# Recognition of CyaY by an antibody Fv

The surface covered by this antibody Fv is a face of β-sheet, with adjoining loops and a short helical stretch, on the iron-sulfur cluster assembly protein CyaY of Azotobacter vinelandii. Every structure and every effect on binding described here is a computed prediction, not a measurement.

Target sequence: MSLTEARFHELIDDLQQNVEDVFEDSDLDVDLENSAGVLSVRFENGSQLILSRQEPLRQLWLAARSGGFHFDYDEAGGRWICDASGDSLGELLARVTLEQIGEELEFPEL

Starting Fv: VH: QVTLVESGGGVVQPGRSLRLSCAFSGFSLSTSGMGVGWIRQAPGKGLEWVAHIYWEDDKYYNPALKSRFTISRDNSKNTLYLQMNSLRAEDTAVYFCARIYYGSDFLFDYWGQGTTVTVSS VL: DIQMTQSPSFLSASVGDRVSITCKASQDIKRYVAWYQQKPGKAPKLLIYYASYLQSGVPDRFSGSGSGTDFTLTISSLQPEDFATYYCQQYYSYPWTFGQGTKLEIK

Here is the predicted structure of the unmutated complex.
Amino acid sequence: MSLTEARFHELIDDLQQNVEDVFEDSDLDVDLENSAGVLSVRFENGSQLILSRQEPLRQLWLAARSGGFHFDYDEAGGRWICDASGDSLGELLARVTLEQIGEELEFPEL
Amino acid sequence: QVTLVESGGGVVQPGRSLRLSCAFSGFSLSTSGMGVGWIRQAPGKGLEWVAHIYWEDDKYYNPALKSRFTISRDNSKNTLYLQMNSLRAEDTAVYFCARIYYGSDFLFDYWGQGTTVTVSS
Amino acid sequence: DIQMTQSPSFLSASVGDRVSITCKASQDIKRYVAWYQQKPGKAPKLLIYYASYLQSGVPDRFSGSGSGTDFTLTISSLQPEDFATYYCQQYYSYPWTFGQGTKLEIK
């Protein structure tokens, strides 16, 4: 079942806010910028995570040091799922954050 | 304006080494979401991915070439290198340098003109 | 390694024609396909990424479609500057691999 345009944007806005909250609640020195629907997380070491929305496909895209990842929303599970690996967004964010800055963070079910 | 210019190609005998350079401008490999890589094209043939490097120095190689080829960079000179050792006739190709950009899903969005490597006895 | 097989290898067409070039992956690669255009003596140019997204600056007569194993590049109304060789590329897994190319010639 495909998402409506409005619901897609609501889900992306919600996930971006949850990600911002995780980093803001951490002790980490990060620079968060959300502009034109794109969330950028810049770490103190200069590395970055970029979360963008791809409306035509109803996807979230994550750019990390290790590459690009594409997520579909799983309505039944209430989570974003990577189309290549099957990892949830929360699992993959935790993994790439650990890889890029050596910090273990917990993300809500995303 | 993004540009990439390859150099260091030439005619060499099998078993010898060459180092290719790619001088680029209009972007910095220090910028997050950037990368540069090498793609080659044998005469009359298609494209073959060789290797690429991302802004955090993560490197990826075609496994068929990894034992003989080494990618590296010098960010202060905006230059990418390809060290090619133990060259074989099958390495004869035009070698292109190309930029990787996250906004194009980490694909090669700007390419140089290429430099020709000919390996013959 | 994932093999990418293009069809046809050669295609003759006239200005104004609609043409399609196909690419078949040896396994499911989701939508992880790109298309490049290469003119003689020139470097390739990125046209399409993630099966259907148009690269900035590419005319909208180019479109991409497909998922899984079967992918198509379509040119809706051929122009003189479109006569070139076209390559698909998978980037689902390393090593990244290209199709063998489709040469599009003027009829």

Binder residues carry the prefix H: (heavy chain) or L: (light chain), and target residues carry none. Numbering is sequential along each chain. Each variant is made from, and compared with, the parent sequence, meaning the best design so far.

1. L:Y92->W enlarges an aromatic residue in CDR-L3. The starting Fv cannot be placed reliably on CyaY, so the tyrosine's contacts are unknown. The replacement is predicted to be harmless but brings no gain. Placement remains uncertain, and the parent sequence stays.

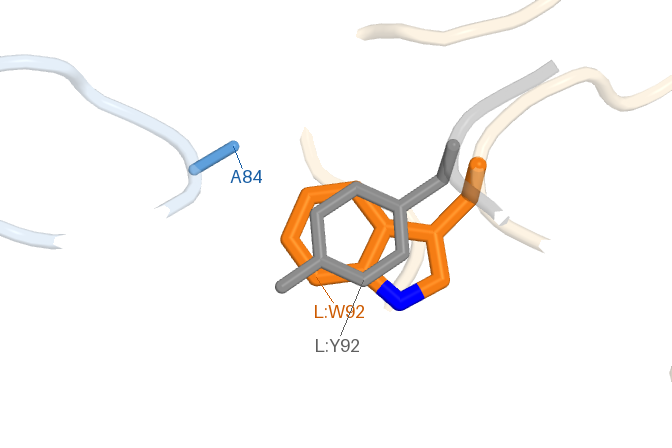
L:Y92->W beside target A84, with the old side chain gray, the new one orange and the target blue. In every panel, a dashed line is a polar contact in that particular model; a bond that most other predictions lack is treated as absent in the text.

2. H:F106->Y adds a hydroxyl to a CDR-H3 ring whose contacts are likewise unknown. This variant is a better predicted binder and becomes the parent sequence. The tyrosine lies against A63, G67 and G68 and hydrogen-bonds to the A64 backbone. Such small residues leave the main chain accessible, which probably suits a flat ring with a polar tip.

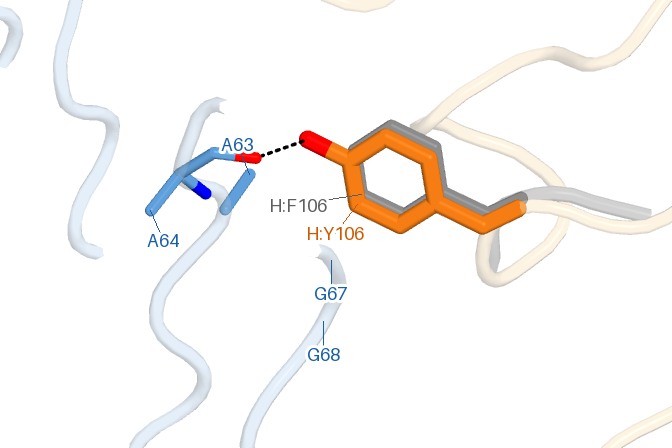
H:F106->Y with target A63, A64, G67 and G68.

3. H:S32->H, H:E56->T, H:D105->T, L:R31->Y and L:Y53->R are made together. In the parent sequence, H:S32 hydrogen-bonds to the backbone of G46 and Q48, H:E56 forms a salt bridge with R65, and H:D105 hydrogen-bonds to H70. L:R31 touches L57, while L:Y53 rests on Q54, L57 and W61. The combination is predicted to be very harmful and is discarded. The Fv no longer has a dependable position, plausibly because several separate anchors change at once, though no single replacement can be blamed.

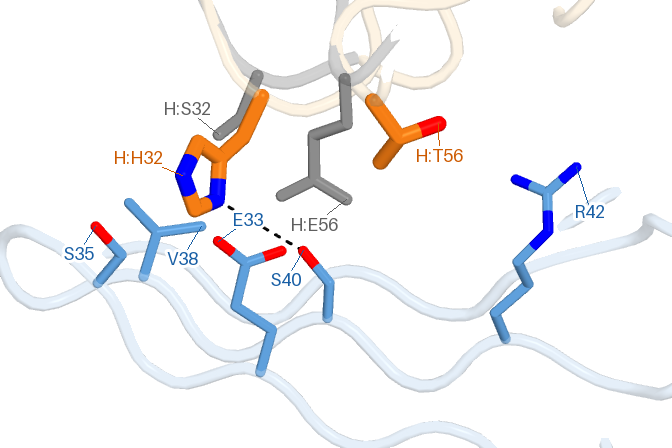
H:S32->H and H:E56->T, with the parent overlaid on the variant's pose, and target E33, S35, V38, S40 and R42.

4. H:G33->A and H:M34->V in CDR-H1 accompany H:Y102->W, H:S104->N and the reversion H:Y106->F in CDR-H3. Of the old residues, only the tyrosines make steady contact: H:Y102 with I50 and A63, and H:Y106 with the patch around G67. The result is a far better predicted binder, and all five replacements carry forward. H:W102 covers I50 and A63 with a larger ring, H:A33 grazes I50, and H:V34 and H:N104 have no lasting partners. H:F106 keeps the packing without the A64 hydrogen bond, so that bond appears dispensable here. Some packing by H:S32, H:W55 and H:E56 is lost, while H:D105 settles against H70. Better burial of I50 or firmer loops could explain the gain, but the credit belongs to the group.

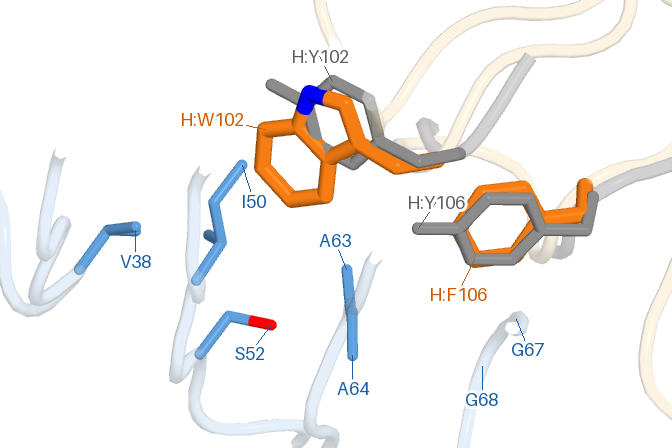
H:Y106->F and H:Y102->W with target V38, I50, S52, A63, A64, G67 and G68.

5. H:Y101->T and H:G103->S alter two CDR-H3 residues that make no sustained contact with CyaY. Predicted binding is essentially unchanged, and the pair is not kept. Neither new side chain engages the target. Added contacts from H:Y54 to R65 and from H:W55 to Q48 yield no net advantage.

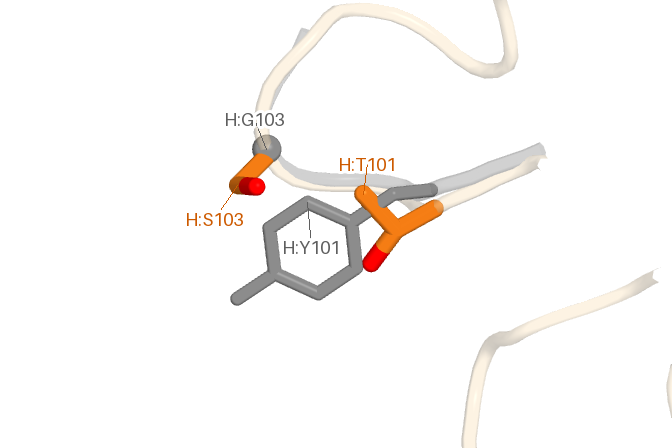
H:Y101->T and H:G103->S, with no target residue near enough to draw.

6. H:Y101->T is now combined with H:G103->M and, in CDR-L3, L:Y94->T. None of the old residues touches the target consistently. The set is predicted to be harmless, without improving on the parent sequence, which stays. The new residues also lack steady contacts, although H:S32 gains hydrogen bonds to Q48 and H:Y54 meets R65. The individual effects may be small or may cancel.

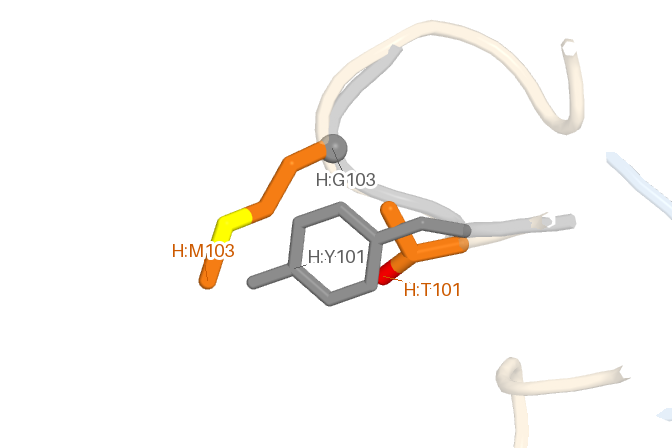
H:Y101->T and H:G103->M, with no target residue within drawing range.

7. H:S32->E and H:A33->G change CDR-H1, where the serine lies against S47 and R65 and hydrogen-bonds to the Q48 backbone, and the alanine brushes I50. This much poorer predicted binder is dropped. H:E32 forms a salt bridge with R42 and touches Q48, but the backbone hydrogen bond is gone, and H:G33 loses I50. A long, charged side chain may fit badly so close to the strand, and glycine may loosen the loop.

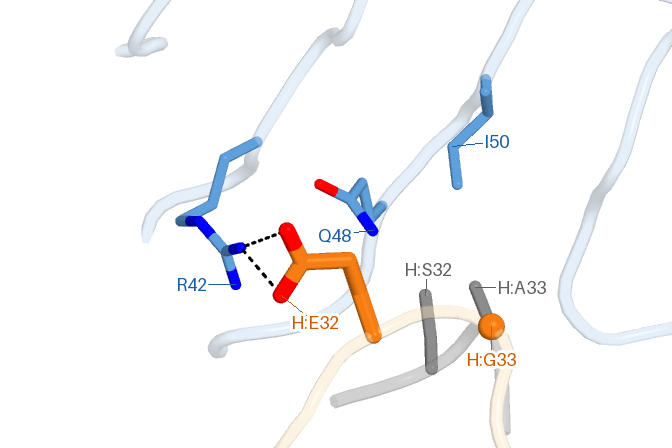
H:S32->E and H:A33->G, with the parent overlaid on the variant's pose, and target R42, Q48 and I50.

8. L:Y94->T alone removes a ring that has no regular partner on CyaY. The replacement is predicted to be harmful and is not retained. Threonine finds no partner either. Elsewhere, L:R31 leaves L57, while the heavy chain gains contacts with G46, Q48 and R65. The cause is presumably indirect, perhaps a loss of support for neighboring loops that the other replacements offset in variant 6.

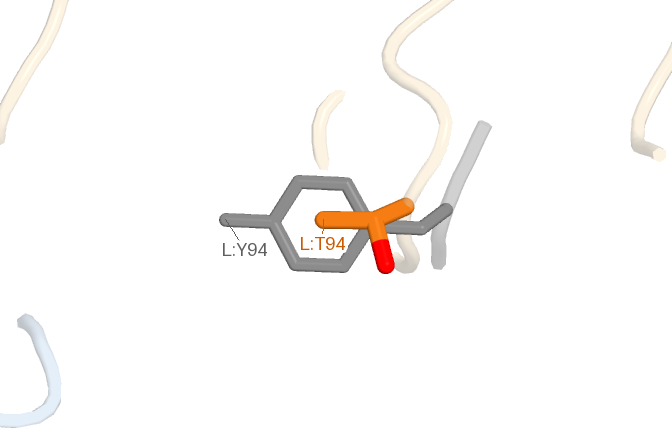
L:Y94->T, with no target residue close enough to show.

9. H:A33->G and H:V34->M restore the starting CDR-H1, alongside H:G103->S. Among the old residues, only the alanine reaches the target, lightly, at I50. Together they are predicted to be very harmful, so the parent sequence stands. None of the new residues holds a contact, and fresh hydrogen bonds from H:S32 to Q48 and H:E56 to S47 do not compensate. Glycine at H:33 is shared with variant 7, suggesting that the shape of CDR-H1 matters, though neither variant isolates it.

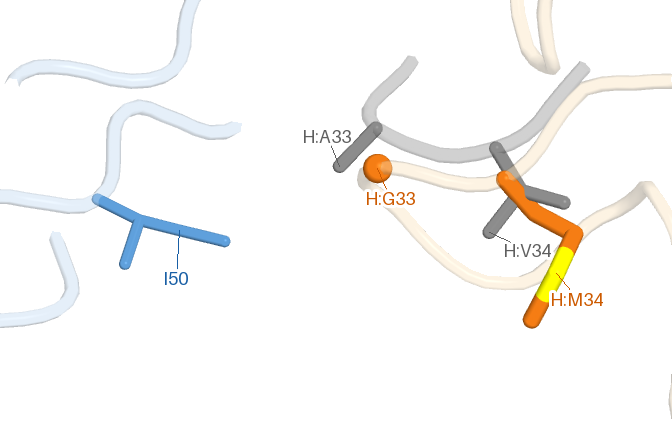
H:A33->G and H:V34->M with target I50.

10. H:G103->S by itself replaces a CDR-H3 glycine that has no stable contact with the target. It is predicted to be helpful and enters the parent sequence. The contacts do not explain this, since serine adds none, but it may restrict the loop's flexibility. By inference, the accompanying replacements masked its benefit in variants 5 and 9.

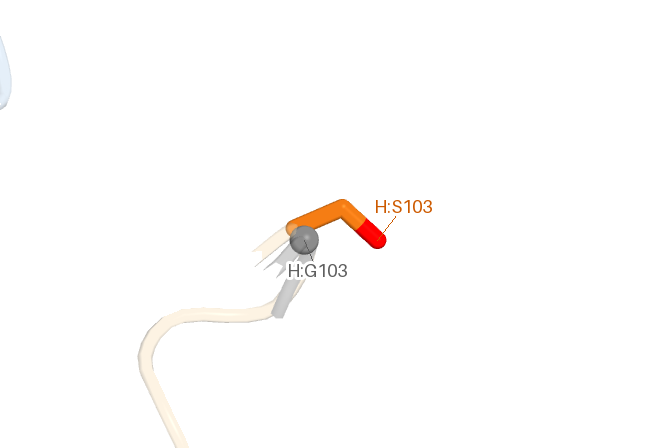
H:G103->S, with no target residue near enough to draw.

11. H:Y54->L, H:F106->L and L:Y50->K replace three aromatic residues. H:Y54 hydrogen-bonds to the A64 backbone and leans on R65 and S66, and H:F106 covers A63, G67 and G68. L:Y50 sits among L57, Q59, W61 and H70, hydrogen-bonding to Q59 and D83. The variant is a far poorer predicted binder and is set aside. It has no well-defined position on CyaY. Leucine and lysine probably cannot reproduce the broad ring surfaces and hydroxyl bonds, although each replacement's share is unknown.

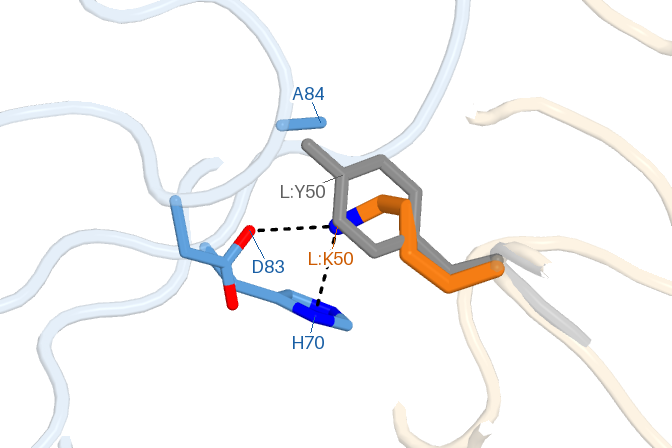
L:Y50->K, with the parent overlaid on the variant's pose, and target H70, D83 and A84.

12. H:E56->D shortens a CDR-H2 acid that, in the present parent sequence, has no persistent target contact. The prediction is that this is very harmful, and glutamate is kept. H:D56 forms a salt bridge with R65, but H:D58 loses its own. Packing of H:D105 on H70 and L:Y53 on Q54 also disappears, despite gains at A63 and A84. The shorter acid may compete for R65 and shift the whole Fv.

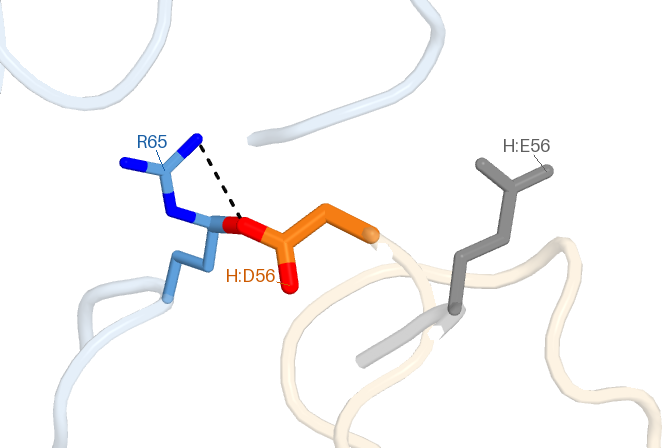
H:E56->D with target R65.

13. H:T31->D and H:H52->L are joined by L:Y94->T. H:T31 only skims R42 and Q48, and the other two make no steady contact. The combination is predicted to be harmless overall, with no gain, and is not adopted. H:D31 hydrogen-bonds to Q48, while the other new residues remain unengaged. One or both heavy-chain replacements may balance the cost of L:Y94->T.

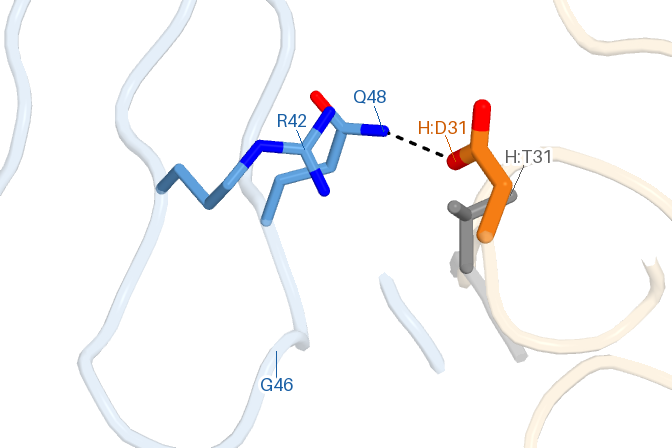
H:T31->D with target R42, G46 and Q48.

14. H:S103->Q lengthens a CDR-H3 side chain that has no fixed partner on the target. The variant is neither a better nor a poorer predicted binder, so serine stays. Glutamine also lacks a partner, though H:S32 and H:W102 gain contacts and H:W55 leaves S47. This fits the idea that having a side chain at H:103 matters more than its identity.

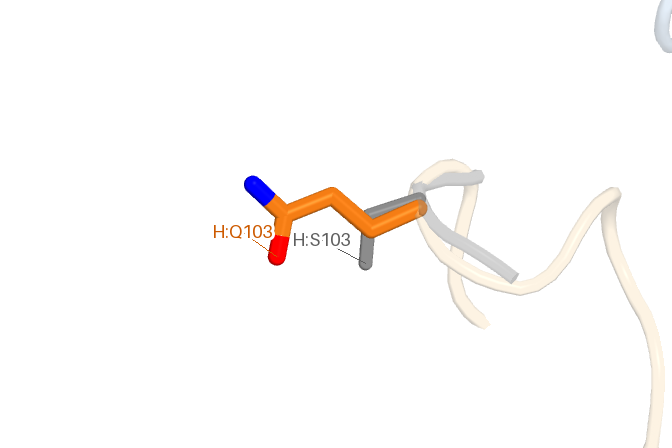
H:S103->Q, with no target residue within drawing range.

The best design is variant 10, which differs from the start by H:G33->A, H:M34->V, H:Y102->W, H:G103->S and H:S104->N. It is a far better predicted binder than the starting Fv, and its interface is modelled with moderate confidence.

Final Fv: VH: QVTLVESGGGVVQPGRSLRLSCAFSGFSLSTSAVGVGWIRQAPGKGLEWVAHIYWEDDKYYNPALKSRFTISRDNSKNTLYLQMNSLRAEDTAVYFCARIYWSNDFLFDYWGQGTTVTVSS VL: DIQMTQSPSFLSASVGDRVSITCKASQDIKRYVAWYQQKPGKAPKLLIYYASYLQSGVPDRFSGSGSGTDFTLTISSLQPEDFATYYCQQYYSYPWTFGQGTKLEIK

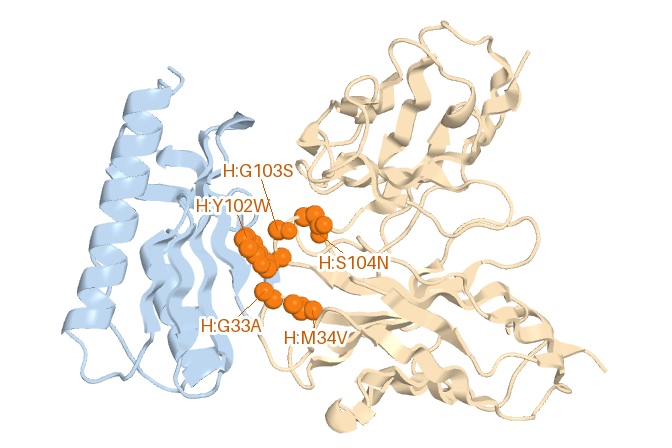
The final complex, with CyaY pale blue, the Fv pale orange and side chains that differ from the start as orange spheres.

On this face of CyaY, the predictions favor a broad aromatic cover: H:W102 on I50, phenylalanine or tyrosine at H:106 over A63, G67 and G68, H:Y54 and H:W55 around R65, and L:Y50 and L:Y53 against L57 and W61. The favored polar contacts are a small H:S32 at the Q48 backbone, an acidic H:D58 at R65, H:D105 at H70, and the hydroxyls of L:Y32 and L:Y50 at D83. Most of these assignments rest on modelled contacts or grouped replacements.

Behind the contact surface, the predictions favor serine or glutamine over glycine at H:103, the H:A33 and H:V34 pair, and tyrosine at L:94. They disfavor stripping several rings or polar anchors at once, returning glycine to H:33, and adding salt bridges at the expense of existing contacts, as in the variants carrying H:E32 or H:D56.